Q: The target is a lipoprotein from Aureispira: MKKIIGSTQQVHWLGLIVTFLFLTSCGGPSASKYAQKLCDCSEAFSKAAIQLRSGTINQATFDQIKKEHDACMGEDNPLEKLADDPEALVQFKAEFLIELEKSCPEVARNMGY
The starting antibody Fv, numbered sequentially along each chain, is: VH: EVQLQESGAELMKPGASVKISCKATGYSSGLDNAEWIKQRPGHSLEWIGEIRLLTESTYYNEKVKGKVTFTADASSNTAYMQLSSLTSEDSAVYYCARSPPSDTYWGQGTTLTVSS VL: DIELTQSPATLSVTPGDSVSLSCRASQSISNFLHWYQQKSHESPRLLIKYASNLESGIPSRFSGSGSGTDFTLSINSVETEDFGVYFCQQDNSKPLTFGGGTKLDIK

Folding the sequences together gives this model.
Amino acid sequence: MKKIIGSTQQVHWLGLIVTFLFLTSCGGPSASKYAQKLCDCSEAFSKAAIQLRSGTINQATFDQIKKEHDACMGEDNPLEKLADDPEALVQFKAEFLIELEKSCPEVARNMGY
Amino acid sequence: EVQLQESGAELMKPGASVKISCKATGYSSGLDNAEWIKQRPGHSLEWIGEIRLLTESTYYNEKVKGKVTFTADASSNTAYMQLSSLTSEDSAVYYCARSPPSDTYWGQGTTLTVSS
Amino acid sequence: DIELTQSPATLSVTPGDSVSLSCRASQSISNFLHWYQQKSHESPRLLIKYASNLESGIPSRFSGSGSGTDFTLSINSVETEDFGVYFCQQDNSKPLTFGGGTKLDIK
Repeated sequence: MKKIIGSTQQVHWLGLIVTFLFLTSCGGPSASKYAQKLCDCSEAFSKAAIQLRSGTINQATFDQIKKEHDACMGEDNPLEKLADDPEALVQFKAEFLIELEKSCPEVARNMGY
Repeated sequence: EVQLQESGAELMKPGASVKISCKATGYSSGLDNAEWIKQRPGHSLEWIGEIRLLTESTYYNEKVKGKVTFTADASSNTAYMQLSSLTSEDSAVYYCARSPPSDTYWGQGTTLTVSS
Repeated sequence: DIELTQSPATLSVTPGDSVSLSCRASQSISNFLHWYQQKSHESPRLLIKYASNLESGIPSRFSGSGSGTDFTLSINSVETEDFGVYFCQQDNSKPLTFGGGTKLDIK
């Protein structure tokens, strides 16, 4: 059970953003909190693969950065609480992506959002 | 601890469809891709494509277009691959690999046998 | 698609020998080349990422080198647990592709 590093993905941003901004009252608190958590936990980690490839950091440093990121994020999946509410799940995803781009656009880009 | 659970082995007839699942536990959802890889007996690994669980954005290897469909349920941290119009050439082990950024975990594989 | 050509297809060695396995890409992939080991009835195991970065938990007798189109996996003093198939894989461009593998056999 070991690793492949996957490619980045694109989000079809424009159609979703406009619609969901008018459907929400300043972003739901759990989506905004989760996005802020990703921002807070991931600054070093979002750069780590690039730095490993370029030789700026070694594997031991990379592993430590990943360990700190994983501990900071924890195992909580806030979407589990929304599993039975498809409309709330769609809204959470849209608000999360909007807040992520607003709060930490470099982290968002480096992590493929 | 990260754990991947793929669905169990499948024995199918030609022309049928099958849906293989890949559930991950032990890390935050919404940060990963699911990568799907095929390996026929005695052959190398073939990348089928990927899905980002949060957005359900997909990329398919052109060689499998029309054969496979990826879906995901980020709330259960589960990725799915559906194979349609099965033939004997679809008999293989199918691996899921889950890729939170800068890391990848492999499932144990799902053996699919398509037999007349 | 980027083709990865591995050679030799099979390499027969005695434990204690040192070996080099080749992977050649059909066009430059910079250092976006990764090496895997697969033993019979197991999932692939990552050994080396980005051509030369040894994955945690992998013995130091494994090393990787190369850039661009020509890559080498080296095993210094092969041990009995090293027998199996070795694959290179690129993620420079989609589709992701794997080499055909090199089987490392006991002589």

A: Every structure and outcome here is a computed view of the interface, not a laboratory measurement.

Q: Tell me plainly whether VH Pro101 to Met with VL Ser56 to Ala helps or harms predicted binding.

A: It harms it greatly. VH Pro101 rests against target Phe45 and Met111, and VL Ser56 hydrogen-bonds to target Asp63. The variant cannot be placed reliably, so the cause is unclear. The start remains the incumbent.

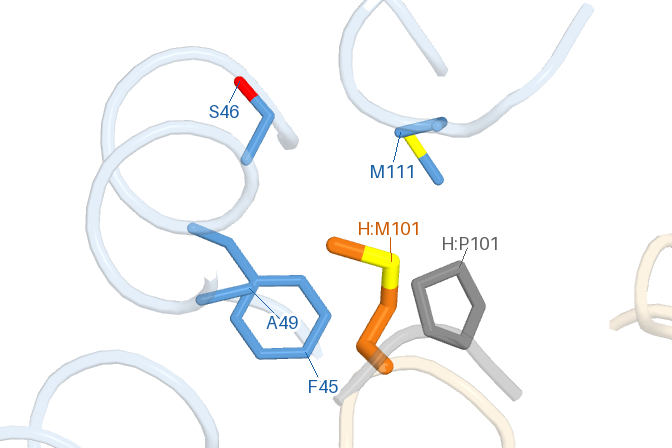
VH Pro101 to Met, with the old side chain gray, the new one orange, and target Phe45, Ala49 and Met111 blue. These views use one predicted model apiece and draw its polar contacts as dashes; only those that persist from model to model count as bonds in the text.

Q: Is VH Leu31 to Phe with VH Leu54 to Trp neutral for binding?

A: No, it's predicted to be beneficial. VH residue 31 trades target Leu38 for Phe45 and Met111, keeps Tyr113 and adds a backbone hydrogen bond to it. VH residue 54 keeps target Phe96 and its backbone bond to Lys93, while exchanging Leu97 and Tyr113 for Tyr34, Leu79 and Phe92. The binder shifts, and VH Pro101 leaves target Phe45. Aromatic rings plausibly fill this hydrophobic surface better, and both mutations carry forward.

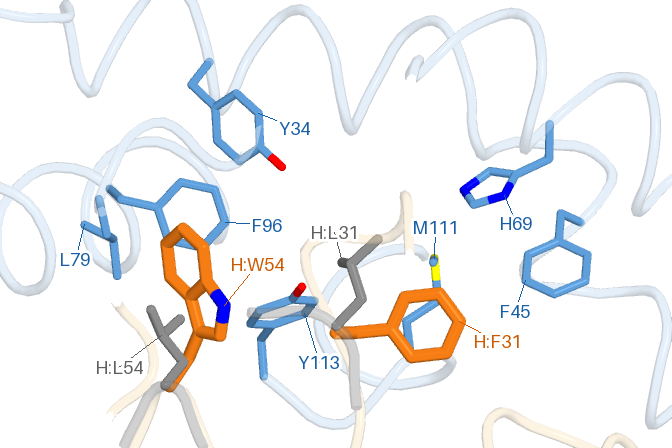
VH Leu31 to Phe and Leu54 to Trp, with target Phe45, Leu79, Phe96 and Tyr113.

Q: What is the expected outcome of VH Ser28 to Asp, Trp54 to Phe and Pro101 to Phe?

A: Probably much diminished binding. In the incumbent, VH Ser28 hydrogen-bonds to target Asp70, which an aspartate might repel. With three mutations and no trustworthy pose, that is only a guess.

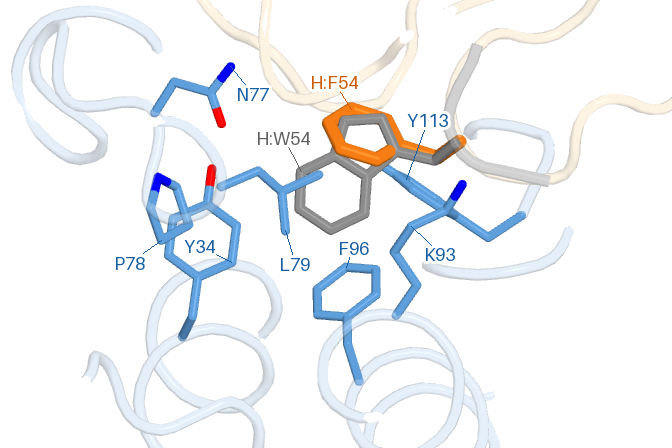
VH Trp54 to Phe, overlaid on the earlier pose, with target Leu79, Lys93 and Phe96.

Q: Should VH Ser28 to Tyr with VL Asn31 to Met keep, gain or lose binding?

A: It's likely to lose binding. VH residue 28 leaves target Asp70 for Asn77 and Pro78. VL Met31 lies against target Leu52 and Arg53 but lacks the asparagine's hydrogen bonds to Arg53, and as the binder moves, VL Lys49 loses target Leu52. Those losses may outweigh the new packing.

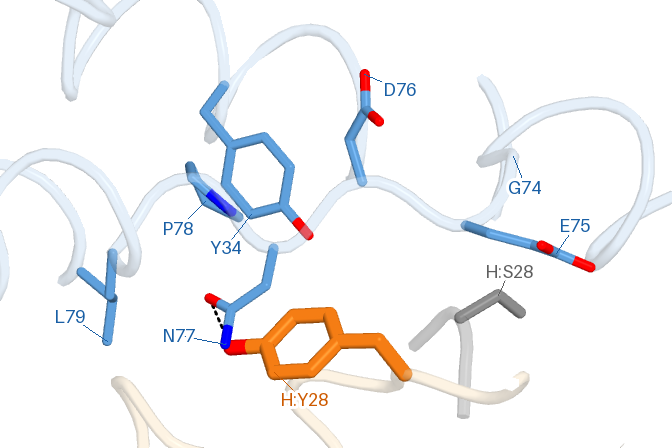
VH Ser28 to Tyr, with target Asn77 and Pro78.

Q: Does VH Ser28 to Thr with VH Glu56 to Asp help or harm?

A: Neither, really, in the prediction. VH Thr28 touches target Asp70 without serine's hydrogen bond. VH Asp56 gains a salt bridge to target Lys93, while VH Trp54 loses its backbone bond to that lysine. The changes may cancel, and the incumbent stays.

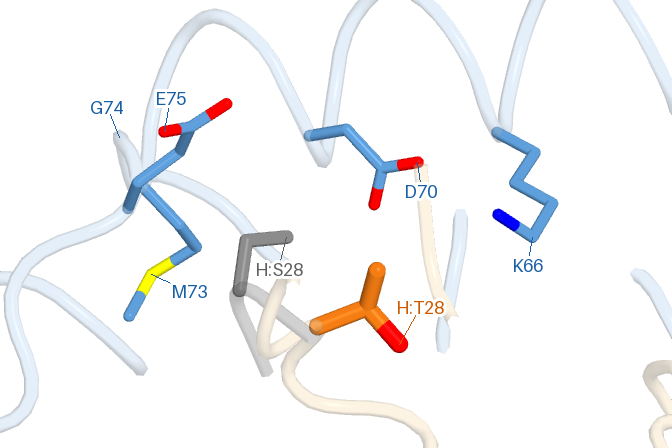
VH Ser28 to Thr, with target Asp70 and Met73.

Q: Is VH Asp103 to Trp with VL Asn31 to Lys and VL Glu55 to Ser neutral?

A: No, it's predicted to be very detrimental, leaving no dependable pose. Tryptophan cannot keep VH Asp103's salt bridge to target Lys66, and VL Lys31 would bring positive charge toward target Arg53. Either could hurt.

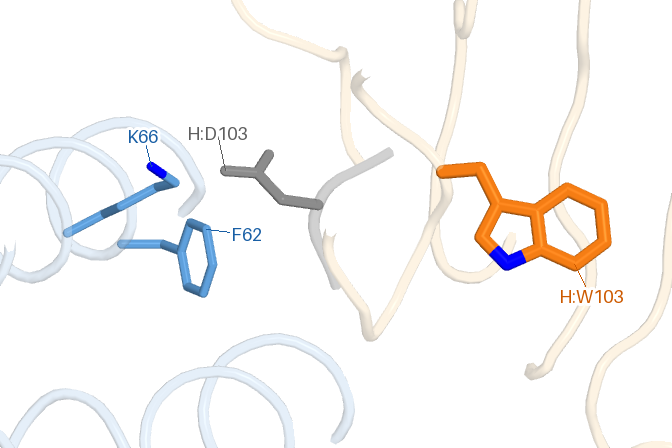
VH Asp103 to Trp, overlaid on the earlier pose, with target Phe62 and Lys66.

Q: What is expected from VH Tyr105 to Asn with VL Leu54 to Phe and VL Ser56 to Tyr?

A: Probably far weaker binding. VH Tyr105 hydrogen-bonds to target Lys66, while both VL positions only graze target Gln59. Asparagine may be too short to reach the lysine, but the variant's placement is uncertain.

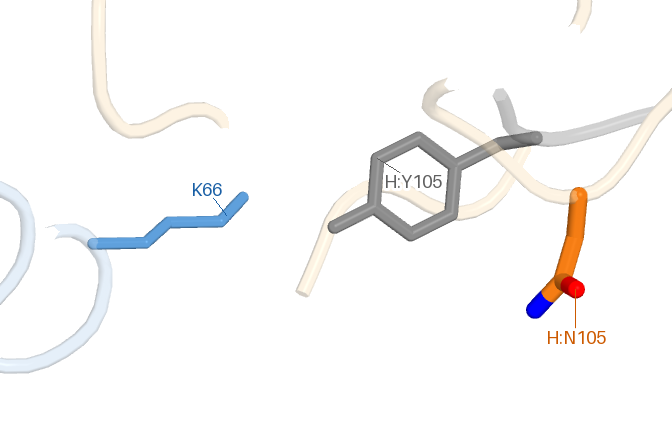
VH Tyr105 to Asn, overlaid on the earlier pose, with target Lys66.

Q: Would VH Ser29 to Glu with VH Tyr105 to Lys keep, gain or lose binding?

A: It's likely to lose a great deal, and no clear pose emerges. VH Ser29 has little contact to give up, whereas VH Lys105 replaces a hydrogen-bond partner of target Lys66 with a like charge, a plausible cost.

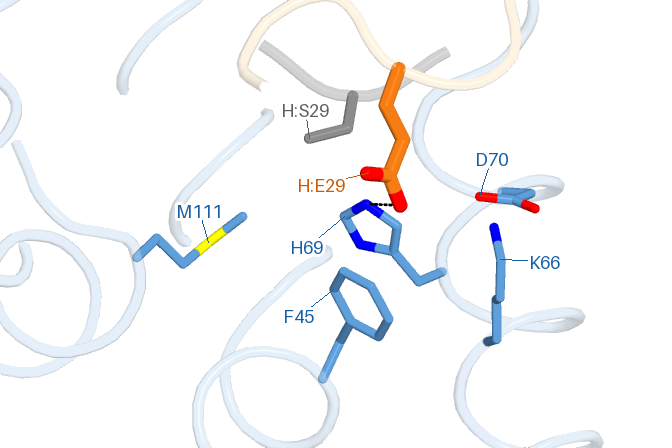
VH Ser29 to Glu, with target Lys66, His69 and Asp70.

Q: Do VH Gly30 to Ala, Trp54 to Phe and Pro101 to Phe help or harm?

A: They help predicted binding greatly, and all three enter the incumbent. VH Phe101 presses on target Phe45 and Met111, where proline made scant contact. VH Phe54 nestles among target Leu79, Lys93, Phe96, Leu97 and Tyr113. VH Ala30 gives up glycine's backbone bond to target Tyr113, but in the shifted pose VH Ser28 reaches target Met73 and VH Phe31 reaches target Phe96. Both phenylalanine mutations also appear in round three, so their value seems to depend on VH residues 28 and 30.

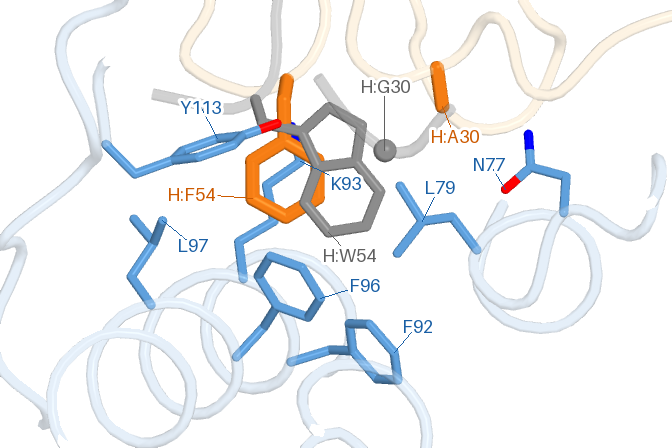
VH Trp54 to Phe and Gly30 to Ala, with target Asn77, Phe96, Leu97 and Tyr113.

Q: Is VH Ser28 to His with VL Asn53 to Tyr and VL Glu55 to Arg neutral?

A: No, it's strongly detrimental to modelled binding. VH Ser28 sits against target Met73, and VL Asn53 against target Leu52. Rings may crowd those spots, though there is no reliable pose to confirm it.

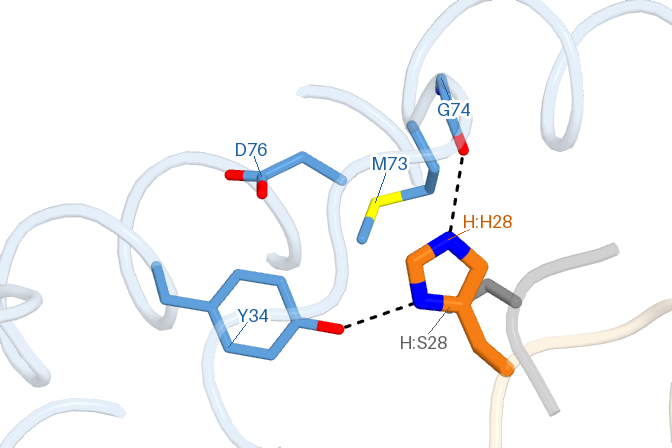
VH Ser28 to His, with target Tyr34 and Met73.

Q: What is the expected outcome of VH Arg52 to Tyr, VH Asp103 to Tyr and VL Asn53 to Ser?

A: Probably sharply reduced binding. VH Arg52 has no consistent contact here, but the other mutations remove the salt bridge to target Lys66 and shorten a side chain touching target Leu52. The new contacts are unresolved.

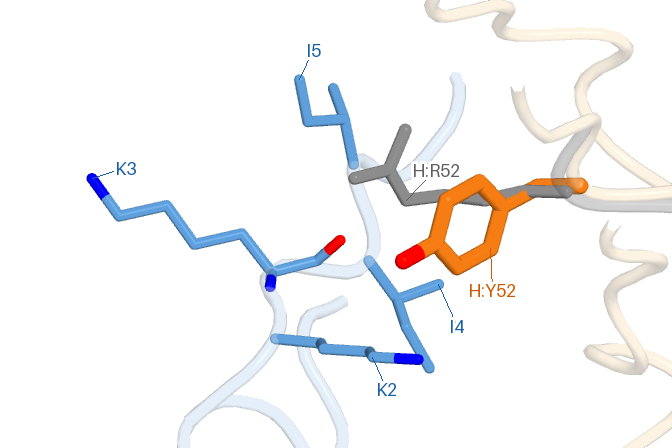
VH Arg52 to Tyr, overlaid on the earlier pose, with target Lys2 through Ile5.

Q: Should VH Arg52 to Tyr with VL Asn53 to Ile keep, gain or lose binding?

A: It's likely to lose heavily. The mutated sites don't explain why: VH residue 52 still lacks a stable contact, and VL residue 53 still meets target Leu52. The cost may be indirect. Despite some new contacts nearby, VH Phe31 loses target Tyr34 and Phe96, and VL Asn31 loses its bond to the backbone of target Arg53.

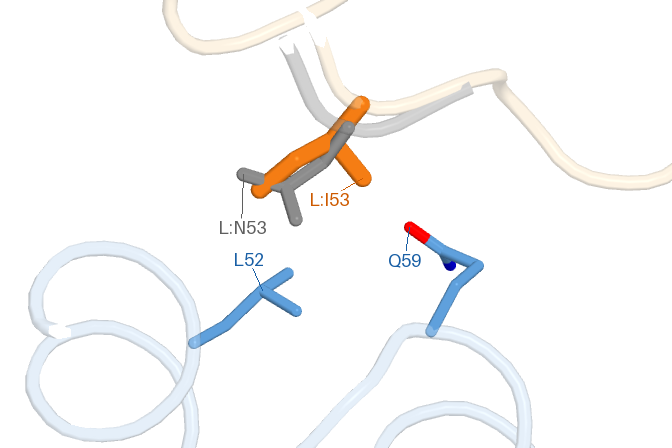
VL Asn53 to Ile, with target Leu52 and Gln59.

Q: Does VH Ser28 to Thr with VL Tyr50 to Arg help or harm?

A: It harms predicted binding badly, with no settled pose. VL Tyr50 lies against target Leu52 and Arg53, where arginine would swap a ring for possible repulsion. VH Thr28 seems tolerated in round five, though in a different setting.

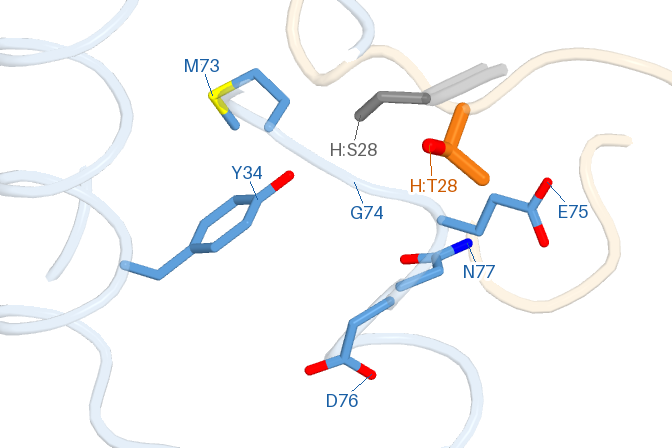
VH Ser28 to Thr, with target Met73 and Gly74.

Q: Is VH Phe101 to Tyr with VL Leu96 to Trp neutral?

A: No, it's predicted to be highly detrimental. VH Tyr101 keeps target Phe45 and Met111, and neither VL residue 96 steadily engages the target. The binder shifts, however, and VH Phe31 trades target Tyr34 and Phe96 for Met111. Either the hydroxyl or the bulkier tryptophan might disturb the fit.

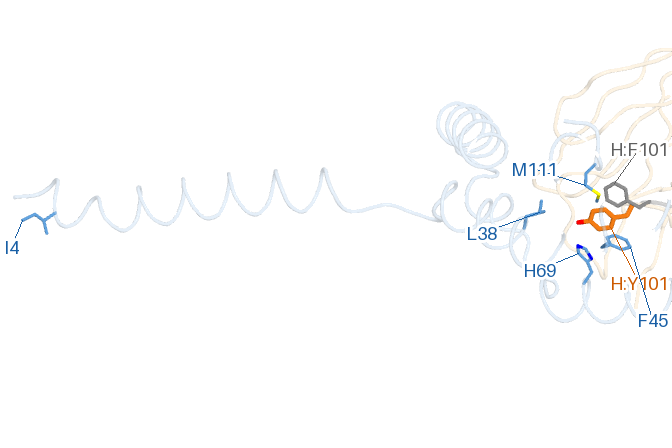
VH Phe101 to Tyr, with target Phe45 and Met111.

Q: What is expected from VH Ser28 to Ala with VL Asp91 to Glu?

A: Probably improved binding, and both mutations carry forward. VH residue 28 still touches target Met73, and VL residue 91 still has no lasting contact. Alanine may suit the nonpolar methionine, but the contacts don't account for the gain.

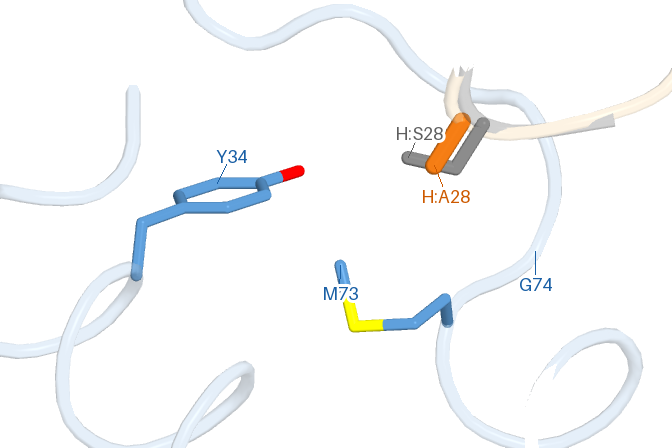
VH Ser28 to Ala, with target Tyr34, Met73 and Gly74.

Q: Would VH Gly26 to Leu with VL Asn31 to Trp and VL Asn53 to Trp keep, gain or lose binding?

A: It's likely to lose a lot. VH Gly26 only brushes target Glu75, while VL Asn31 bonds to target Arg53's backbone and VL Asn53 touches target Leu52. Two tryptophans may not fit there, though no credible pose shows this.

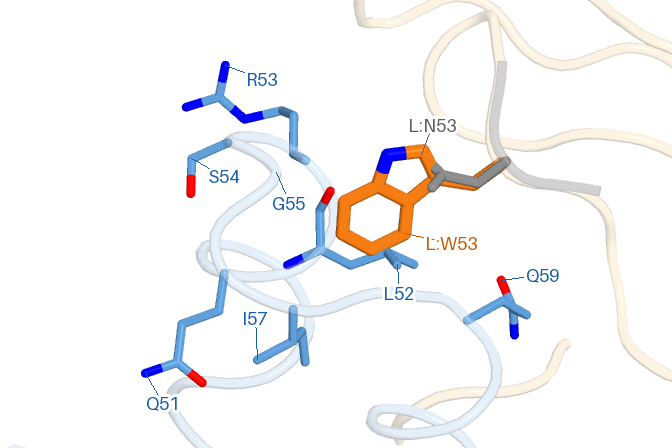
VL Asn53 to Trp, overlaid on the earlier pose, with target Leu52 and Arg53.

Q: Does VH Leu53 to Trp with VH Asp103 to Tyr help or harm?

A: It harms predicted binding severely. VH residue 53 loses its faint contact with target Lys93, and VH residue 103 its salt bridge to target Lys66. VH Phe101 adds target Ala49 and Phe62, apparently without compensating.

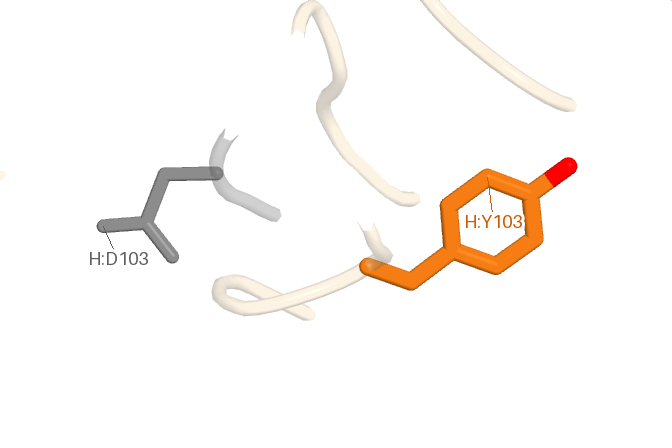
VH Asp103 to Tyr, with the old binder overlaid on the new pose and no target residue near enough to draw.

Q: Which design comes out best?

A: The round fifteen incumbent, predicted to bind far better than the start. It carries VH Ala28, Ala30, Phe31, Phe54 and Phe101, plus VL Glu91: VH: EVQLQESGAELMKPGASVKISCKATGYASAFDNAEWIKQRPGHSLEWIGEIRLFTESTYYNEKVKGKVTFTADASSNTAYMQLSSLTSEDSAVYYCARSPFSDTYWGQGTTLTVSS VL: DIELTQSPATLSVTPGDSVSLSCRASQSISNFLHWYQQKSHESPRLLIKYASNLESGIPSRFSGSGSGTDFTLSINSVETEDFGVYFCQQENSKPLTFGGGTKLDIK

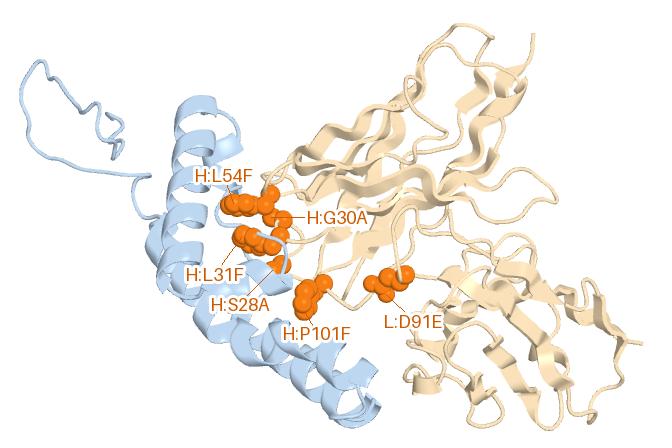
The final complex, with the target pale blue, the binder pale orange and side chains that differ from the start as orange spheres.

Q: What does this target want from a binder?

A: The predictions favor phenylalanines on its hydrophobic surface: VH 31 and 54 around target Phe96 and Tyr113, and VH 101 on target Phe45. They go with small residues at VH 28, beside target Met73, and at VH 30.

The favored polar anchors are VH Asp103 and Tyr105 on target Lys66, and VL Asn31 on target Arg53's backbone, with VL Tyr50 and Asn53 covering target Leu52.

The predictions disfavor replacing those anchors, putting positive charge near target Lys66 or Arg53, and placing a ring or an acid at VH 28. Every round combines mutations, so these preferences for single positions remain inferences.